# Design review of a nanobody against an AlpA family phage regulatory protein

The surface covered by this nanobody, on a bacterial AlpA family phage regulatory protein, was a largely hydrophobic patch formed by two helices and neighboring loops, with charged side chains along its rim. All structures and outcomes described here were predicted by computation, and none was measured in the laboratory.

Target sequence: MNETLVTNQLSGFLRLEQVLQLIPVSKATWWNGCRSGQFPKPYKLAPRVTAWKANDIRQWIERFDSTYPATEI

Starting nanobody: QVQLVESGGALVQPGGSLRLSCAASGFTSNIVLIRWYRQAPGKEREWVAAILTKIDDTTYEDSVKGRFTISRDDARNTVYLQMNSLKPEDTAVYYCAAVAFDYDPRRGRFRASNHWGQGTQVTVSS

The two are predicted to dock like this:
Amino acid sequence: MNETLVTNQLSGFLRLEQVLQLIPVSKATWWNGCRSGQFPKPYKLAPRVTAWKANDIRQWIERFDSTYPATEI
Amino acid sequence: QVQLVESGGALVQPGGSLRLSCAASGFTSNIVLIRWYRQAPGKEREWVAAILTKIDDTTYEDSVKGRFTISRDDARNTVYLQMNSLKPEDTAVYYCAAVAFDYDPRRGRFRASNHWGQGTQVTVSS
Repeated sequence: MNETLVTNQLSGFLRLEQVLQLIPVSKATWWNGCRSGQFPKPYKLAPRVTAWKANDIRQWIERFDSTYPATEI
Repeated sequence: QVQLVESGGALVQPGGSLRLSCAASGFTSNIVLIRWYRQAPGKEREWVAAILTKIDDTTYEDSVKGRFTISRDDARNTVYLQMNSLKPEDTAVYYCAAVAFDYDPRRGRFRASNHWGQGTQVTVSS
């Protein structure tokens, strides 16, 4: 199974470009936050196919919910 | 001034349909997440559905899955909740809530803000 087919058939995952469409930061900022543990971790779905679980992104956003003050990274 | 305004709540018969609207105005930040909640009399507010806005990833609470559909209209800055096959148990005040992100490059930090609408009443009764 090639990398494109694996990614296109797995619902609930986002590639970097989709993540950056939602979260307007630079690639470098996003990767640095992933590396430090401040942003959701990526998954390697196949060689050269890296993606994020949509549910992890949603849960990360939800940590800014009204129960707590505004969060900095 | 930032606002979320729900509309479309009504009295309907069991098996009926309604479409709720959540109109956003005054936002200068990117809205990244819209959620629908509901609260029945004497009960705690419960989550119903969510959308990651620009990528249209949707998630639903199990009891509404297959009956409710969330959608988005960017031109009107509005999110919808289509409610089909309504049951008396769906009777509640429905709220939309938004999380907006603003990245401050001078500080290298996100600012997030949480906003709630005032709610719209849905009553499912004979």

Numbering runs sequentially along each chain and follows no antibody scheme. At the start, CDR1 lay against target L22, R58, I61 and D65, while CDR2 covered target L14, Q18, Q21, L22 and R58. CDR3 reached across target I23, W60 and F64 to the C-terminal tail. Each variant was compared with its parent, the best design up to that point.

## 1. V99I

V99 in CDR3 rested against target I61. Its replacement by isoleucine was computed to be favorable and was carried forward. I99 kept that contact and also reached target D65, so the extra methyl group probably filled spare room beside the helix.

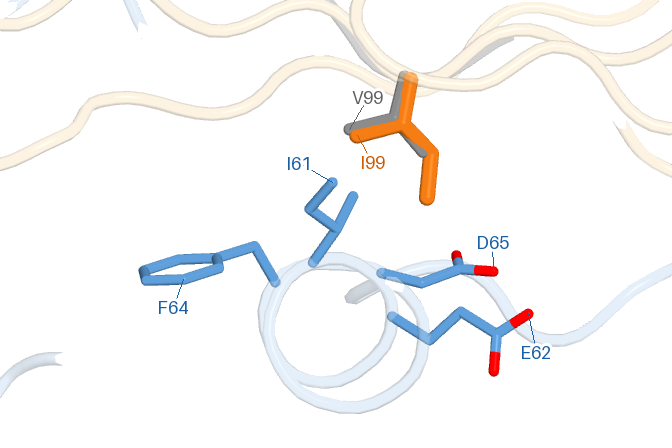
V99I beside target I61, E62, F64 and D65, with the old side chain gray, the new one orange and target residues blue. Dashes in these pictures mark polar contacts in a single prediction; the text follows the consensus of the predictions, so the two can differ.

## 2. R35G

In the parent, R35 of CDR1 formed salt bridges with target E62 and D65. Glycine ranked far worse, and the nanobody could not be placed reliably on the target. Losing the positive charge opposite this acidic pair was a likely cause, although glycine may also have loosened the backbone.

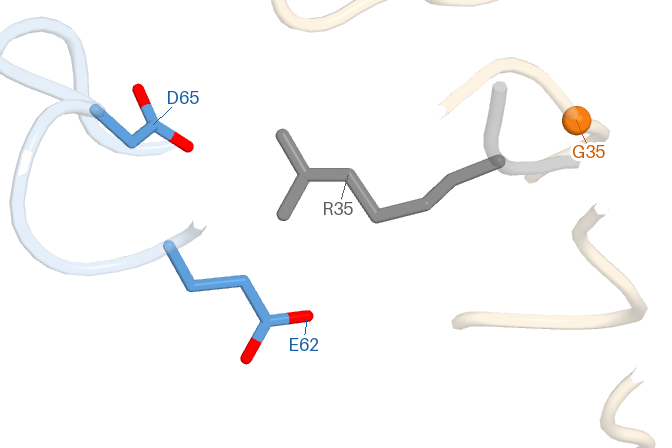
R35G near target E62 and D65, with the variant superimposed on the parent's pose.

## 3. L33F+I99V

L33 in CDR1 touched target R58, I61 and E62, and I99 touched target I61 and D65. The pair was computed to be strongly unfavorable, with no dependable binding geometry. Because the starting design had accommodated V99, crowding by phenylalanine was the likelier problem, though L33F was not tried alone.

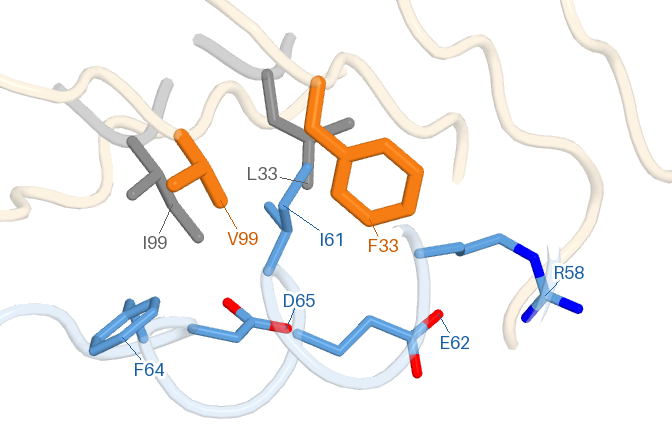
L33F+I99V with target R58, I61, E62, F64 and D65.

## 4. Y103M

The CDR3 residue Y103 lay on target V25 and T29. Methionine ranked about level with the parent and was not kept. It touched target P24 instead. Elsewhere, binder R109 gained a salt bridge to target E72, binder F110 traded target F39 for I73, and binder K54 lost a backbone hydrogen bond to target Q21. These changes may have offset one another.

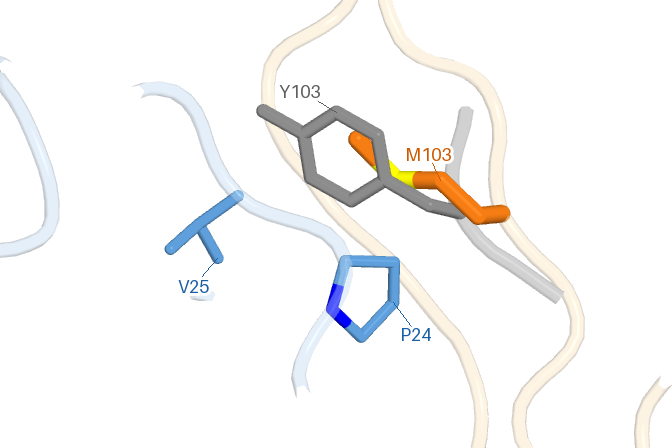
Y103M near target P24 and V25, with the parent superimposed on the new pose.

## 5. T53Q

T53 in CDR2 only grazed target L22. Glutamine was computed to be roughly neutral, and the parent stayed. The longer side chain made equally little contact, suggesting a peripheral position. Binder D57 gained contact with target A54, while losses included the salt bridge from binder R35 to target E62.

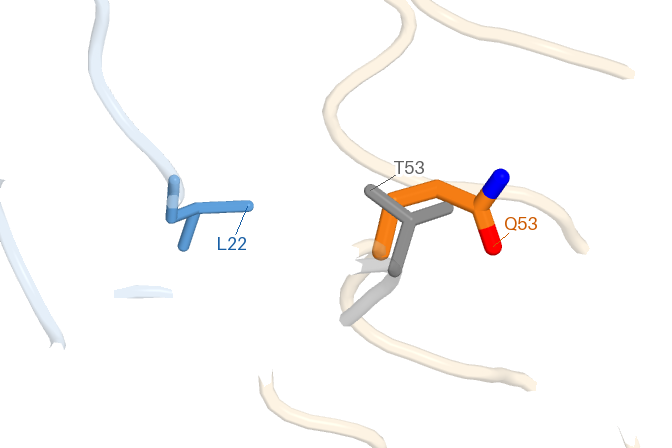
T53Q beside target L22.

## 6. F110V

The ring of F110 in CDR3 sat among target I23, V25, F39 and W60. Valine ranked better, and this variant became the parent. The nanobody shifted: V110 met target P24 and I73, binder F101 also reached target P24, and binder R109 paired with target E72. The smaller side chain may have let CDR3 settle closer to the target's tail.

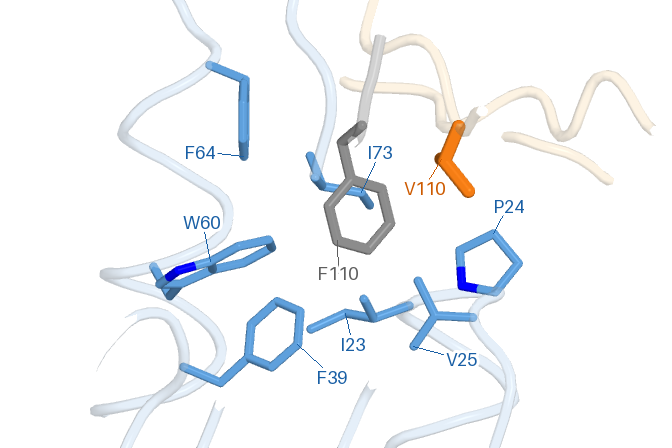
F110V among target I23, P24, V25, F39, W60, F64 and I73.

## 7. F101T

F101 in CDR3 was surrounded by target I23, P24, W60, I61, F64 and I73. With threonine, the design ranked far worse and yielded no trustworthy complex. A short, polar side chain presumably left this hydrophobic pocket mostly empty.

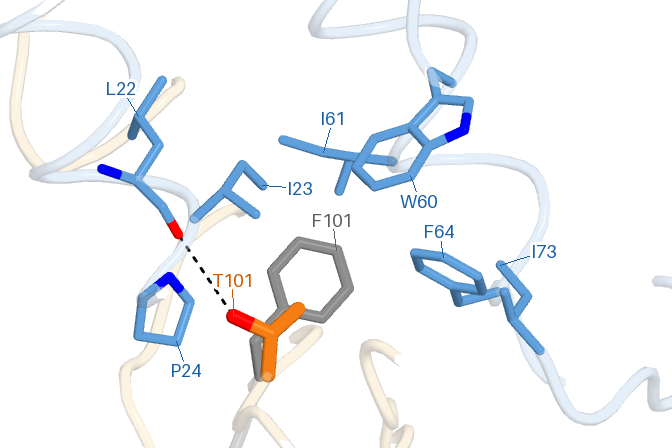
F101T with target I23, P24, W60, I61 and F64.

## 8. K54Y

K54 in CDR2 leaned on target Q21 and L22. Tyrosine left the ranking essentially unchanged and was not adopted. It touched the same residues, which suggested that the lysine's charge mattered little here.

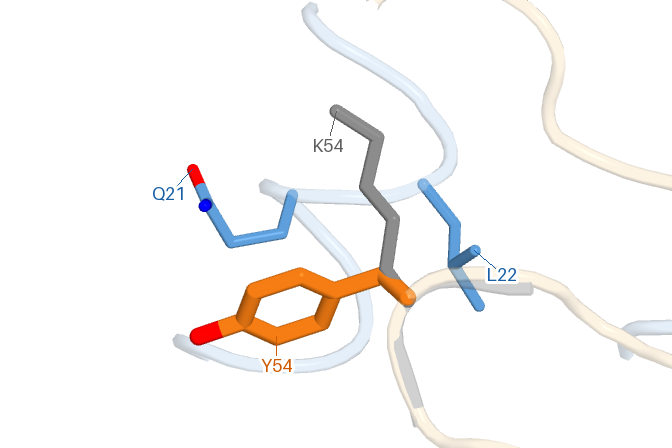
K54Y beside target Q21 and L22.

## 9. F101Y

This replacement added a hydroxyl to binder F101, whose neighbors included target I23, W60 and F64. It was computed to be highly unfavorable, and no reliable pose emerged. The pocket probably offered neither room nor a hydrogen-bond partner for a buried hydroxyl.

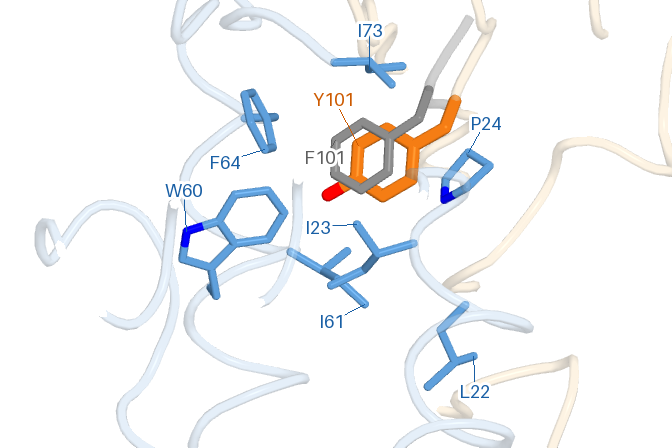
F101Y among target I23, P24, W60, I61 and F64.

## 10. L33N

Binder L33 lay along the helix bearing target R58, I61 and E62. Asparagine ranked worse. It merely brushed target I61 and E62, and binder R35 lost its salt bridge to the latter, although binder Y37 gained a hydrogen bond to target D65. The polar amide appeared to be a poor substitute for leucine's nonpolar packing.

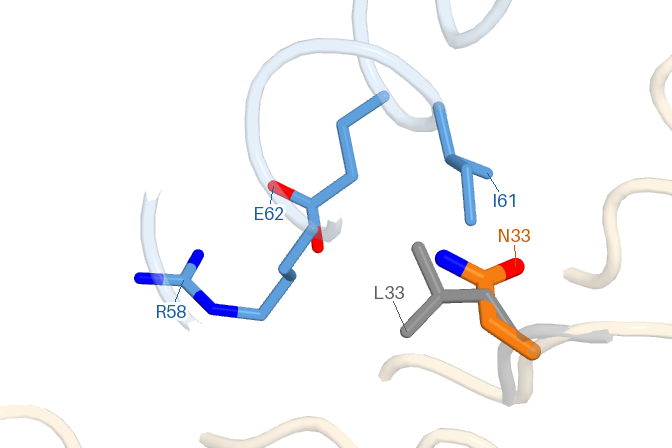
L33N against target R58, I61 and E62.

## 11. L33E+L52P

Binder L33 contacted target R58, I61 and E62, while L52 in CDR2 spanned target L22 and R58. Together the replacements ranked far worse, leaving the binding mode unresolved. Glutamate may have been repelled by target E62, and proline may have distorted CDR2, but their effects could not be separated.

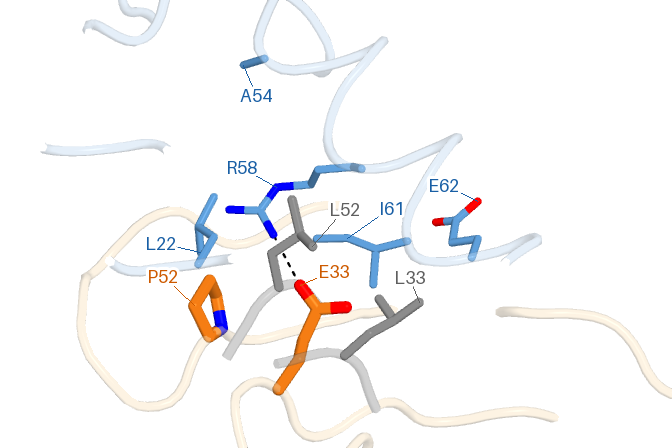
L33E+L52P with target L22, A54, R58, I61 and E62.

## 12. I55V+D102T

I55 in CDR2 nestled against target L14, Q18 and L22, whereas D102 in CDR3 had no consistent target contact. The combination was computed to be favorable, and both replacements were kept. V55 retained the same partners, T102 still had none, and binder N114 lost a hydrogen bond to the backbone of target D65. The contacts did not explain the gain or show which replacement produced it.

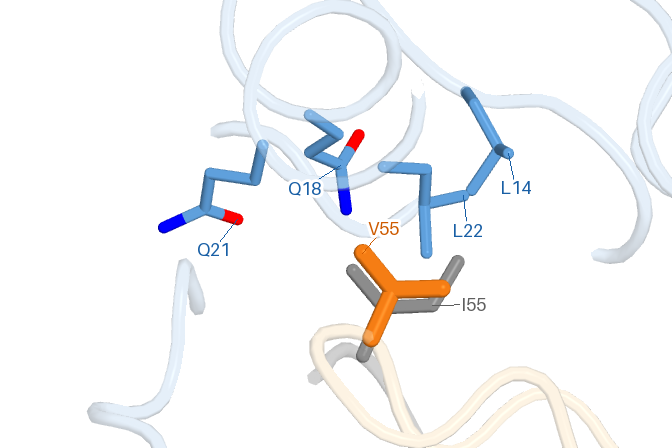
I55V beside target L14, Q18, Q21 and L22.

## 13. S113I

S113 in CDR3 made only glancing contact with target P69. Isoleucine was computed to be unfavorable. It skimmed target A70 instead, a difference too small to explain the result. Leaving a hydrophobic group with little to pack against was one possible cost.

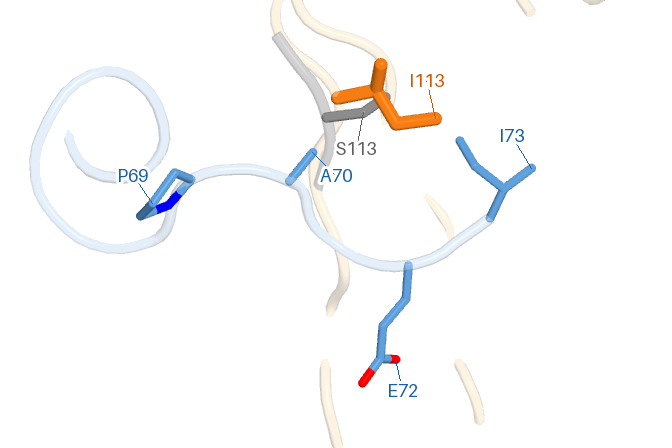
S113I near target P69, A70, E72 and I73.

## 14. A50D+R109I+R111I

A50 in CDR2 scarcely reached target R58. In CDR3, R109 and R111 both formed salt bridges with target E72, and R111 also lay on target A70. The variant ranked better, and all three replacements entered the parent.

D50 formed a salt bridge with target R58, despite sitting near the like charge of target E62. Binder D57 also engaged that arginine, through a salt bridge and a backbone hydrogen bond. I109 and I111 packed against target E72 and A70, respectively, while the salt bridges from binder positions 107, 109 and 111 disappeared. Charge pairing around target R58 plausibly helped, but this variant alone could not apportion the credit.

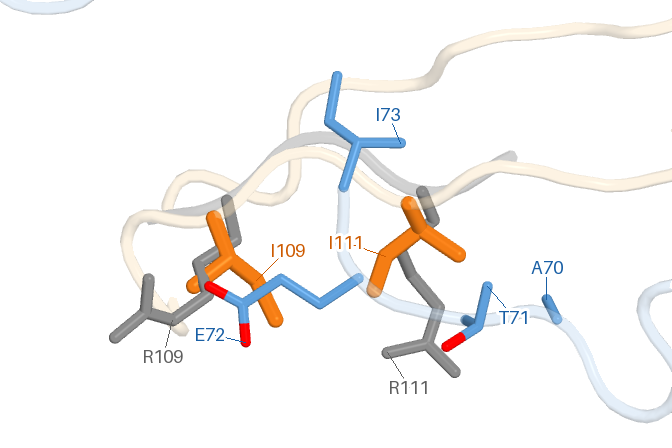
R109I+R111I along target A70, T71, E72 and I73.

## 15. D50V+K54Y

Binder D50 was paired with target R58, and binder K54 touched target Q21. This variant ranked worse. Y54 touched target Q21 and L22, and V50 still contacted target R58, but the salt bridges from binder positions 50 and 57 were gone. Since K54Y had been neutral in an earlier parent, loss of the aspartate was the more probable cause.

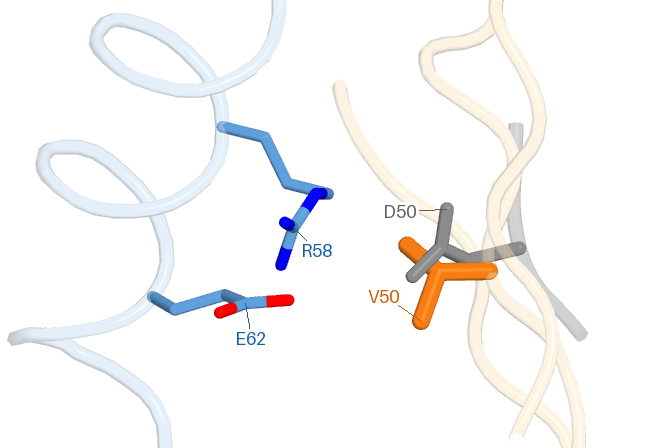
D50V beside target R58 and E62.

## 16. K54S+V55W

In CDR2, K54 rested on target Q21 and V55 on target L14, Q18 and L22. The double replacement was computed to be strongly unfavorable and gave no credible docked arrangement. Tryptophan was probably too large for a site that accepted valine and isoleucine, although serine may have contributed.

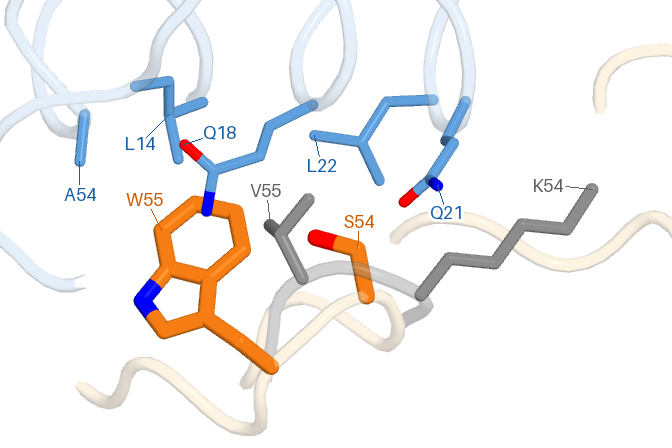
K54S+V55W with target L14, Q18, Q21, L22 and A54.

## 17. F101L

Binder F101 still occupied the pocket lined by target I23, P24, W60, I61, F64 and I73. Leucine ranked worse, so phenylalanine stayed. L101 held only target P24, W60 and F64, and binder V110 and I111 lost packing against the tail. Leucine seemed to have suitable chemistry but too little reach to fill the pocket.

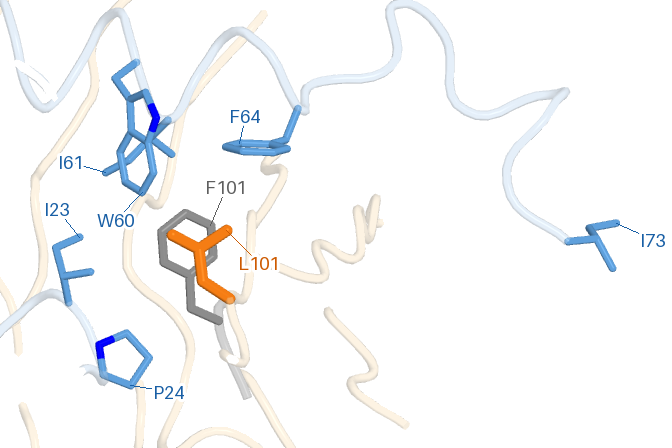
F101L among target I23, P24, W60, I61, F64 and I73.

## The final design and what the target wants

Variant 14 was the best overall, carrying A50D+I55V+V99I+D102T+R109I+F110V+R111I. It ranked far better than the start, and its interface was predicted with confidence.

Final nanobody: QVQLVESGGALVQPGGSLRLSCAASGFTSNIVLIRWYRQAPGKEREWVADILTKVDDTTYEDSVKGRFTISRDDARNTVYLQMNSLKPEDTAVYYCAAIAFTYDPRRGIVIASNHWGQGTQVTVSS

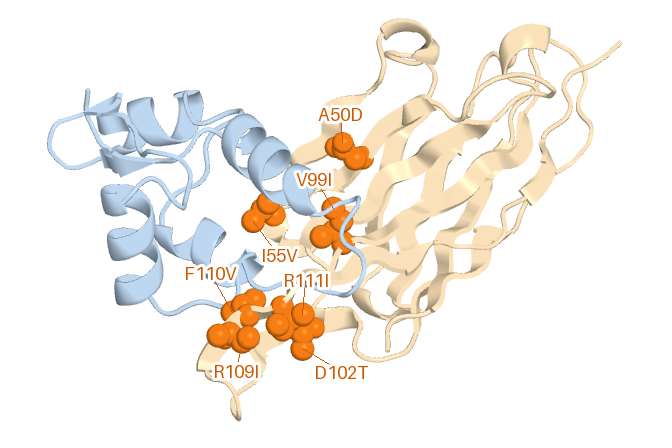
The final complex, with the target pale blue, the nanobody pale orange and side chains that differ from the start as orange spheres.

The predictions favored a closely fitted hydrophobic center. Phenylalanine at binder position 101 suited the pocket around target W60 and F64, supported by leucine at 33 and isoleucine at 99 against target I61. Aliphatic side chains at binder positions 52 and 55 covered target L22. At the rim, the models preferred complementary charges: binder R35 opposite target D65, and binder D50, joined by D57, opposite target R58.

Near the tail, valine was favored over phenylalanine at binder position 110, and in the final model binder V110 and A112 made backbone hydrogen bonds with target I73 and T71. Binder positions 53, 54 and 103 tolerated the single replacements tried. The predictions argued against shrinking or hydroxylating binder F101, removing the R35 side chain, placing a polar residue at 33 or isoleucine at 113, and, less certainly, putting large aromatic rings at 33 or 55.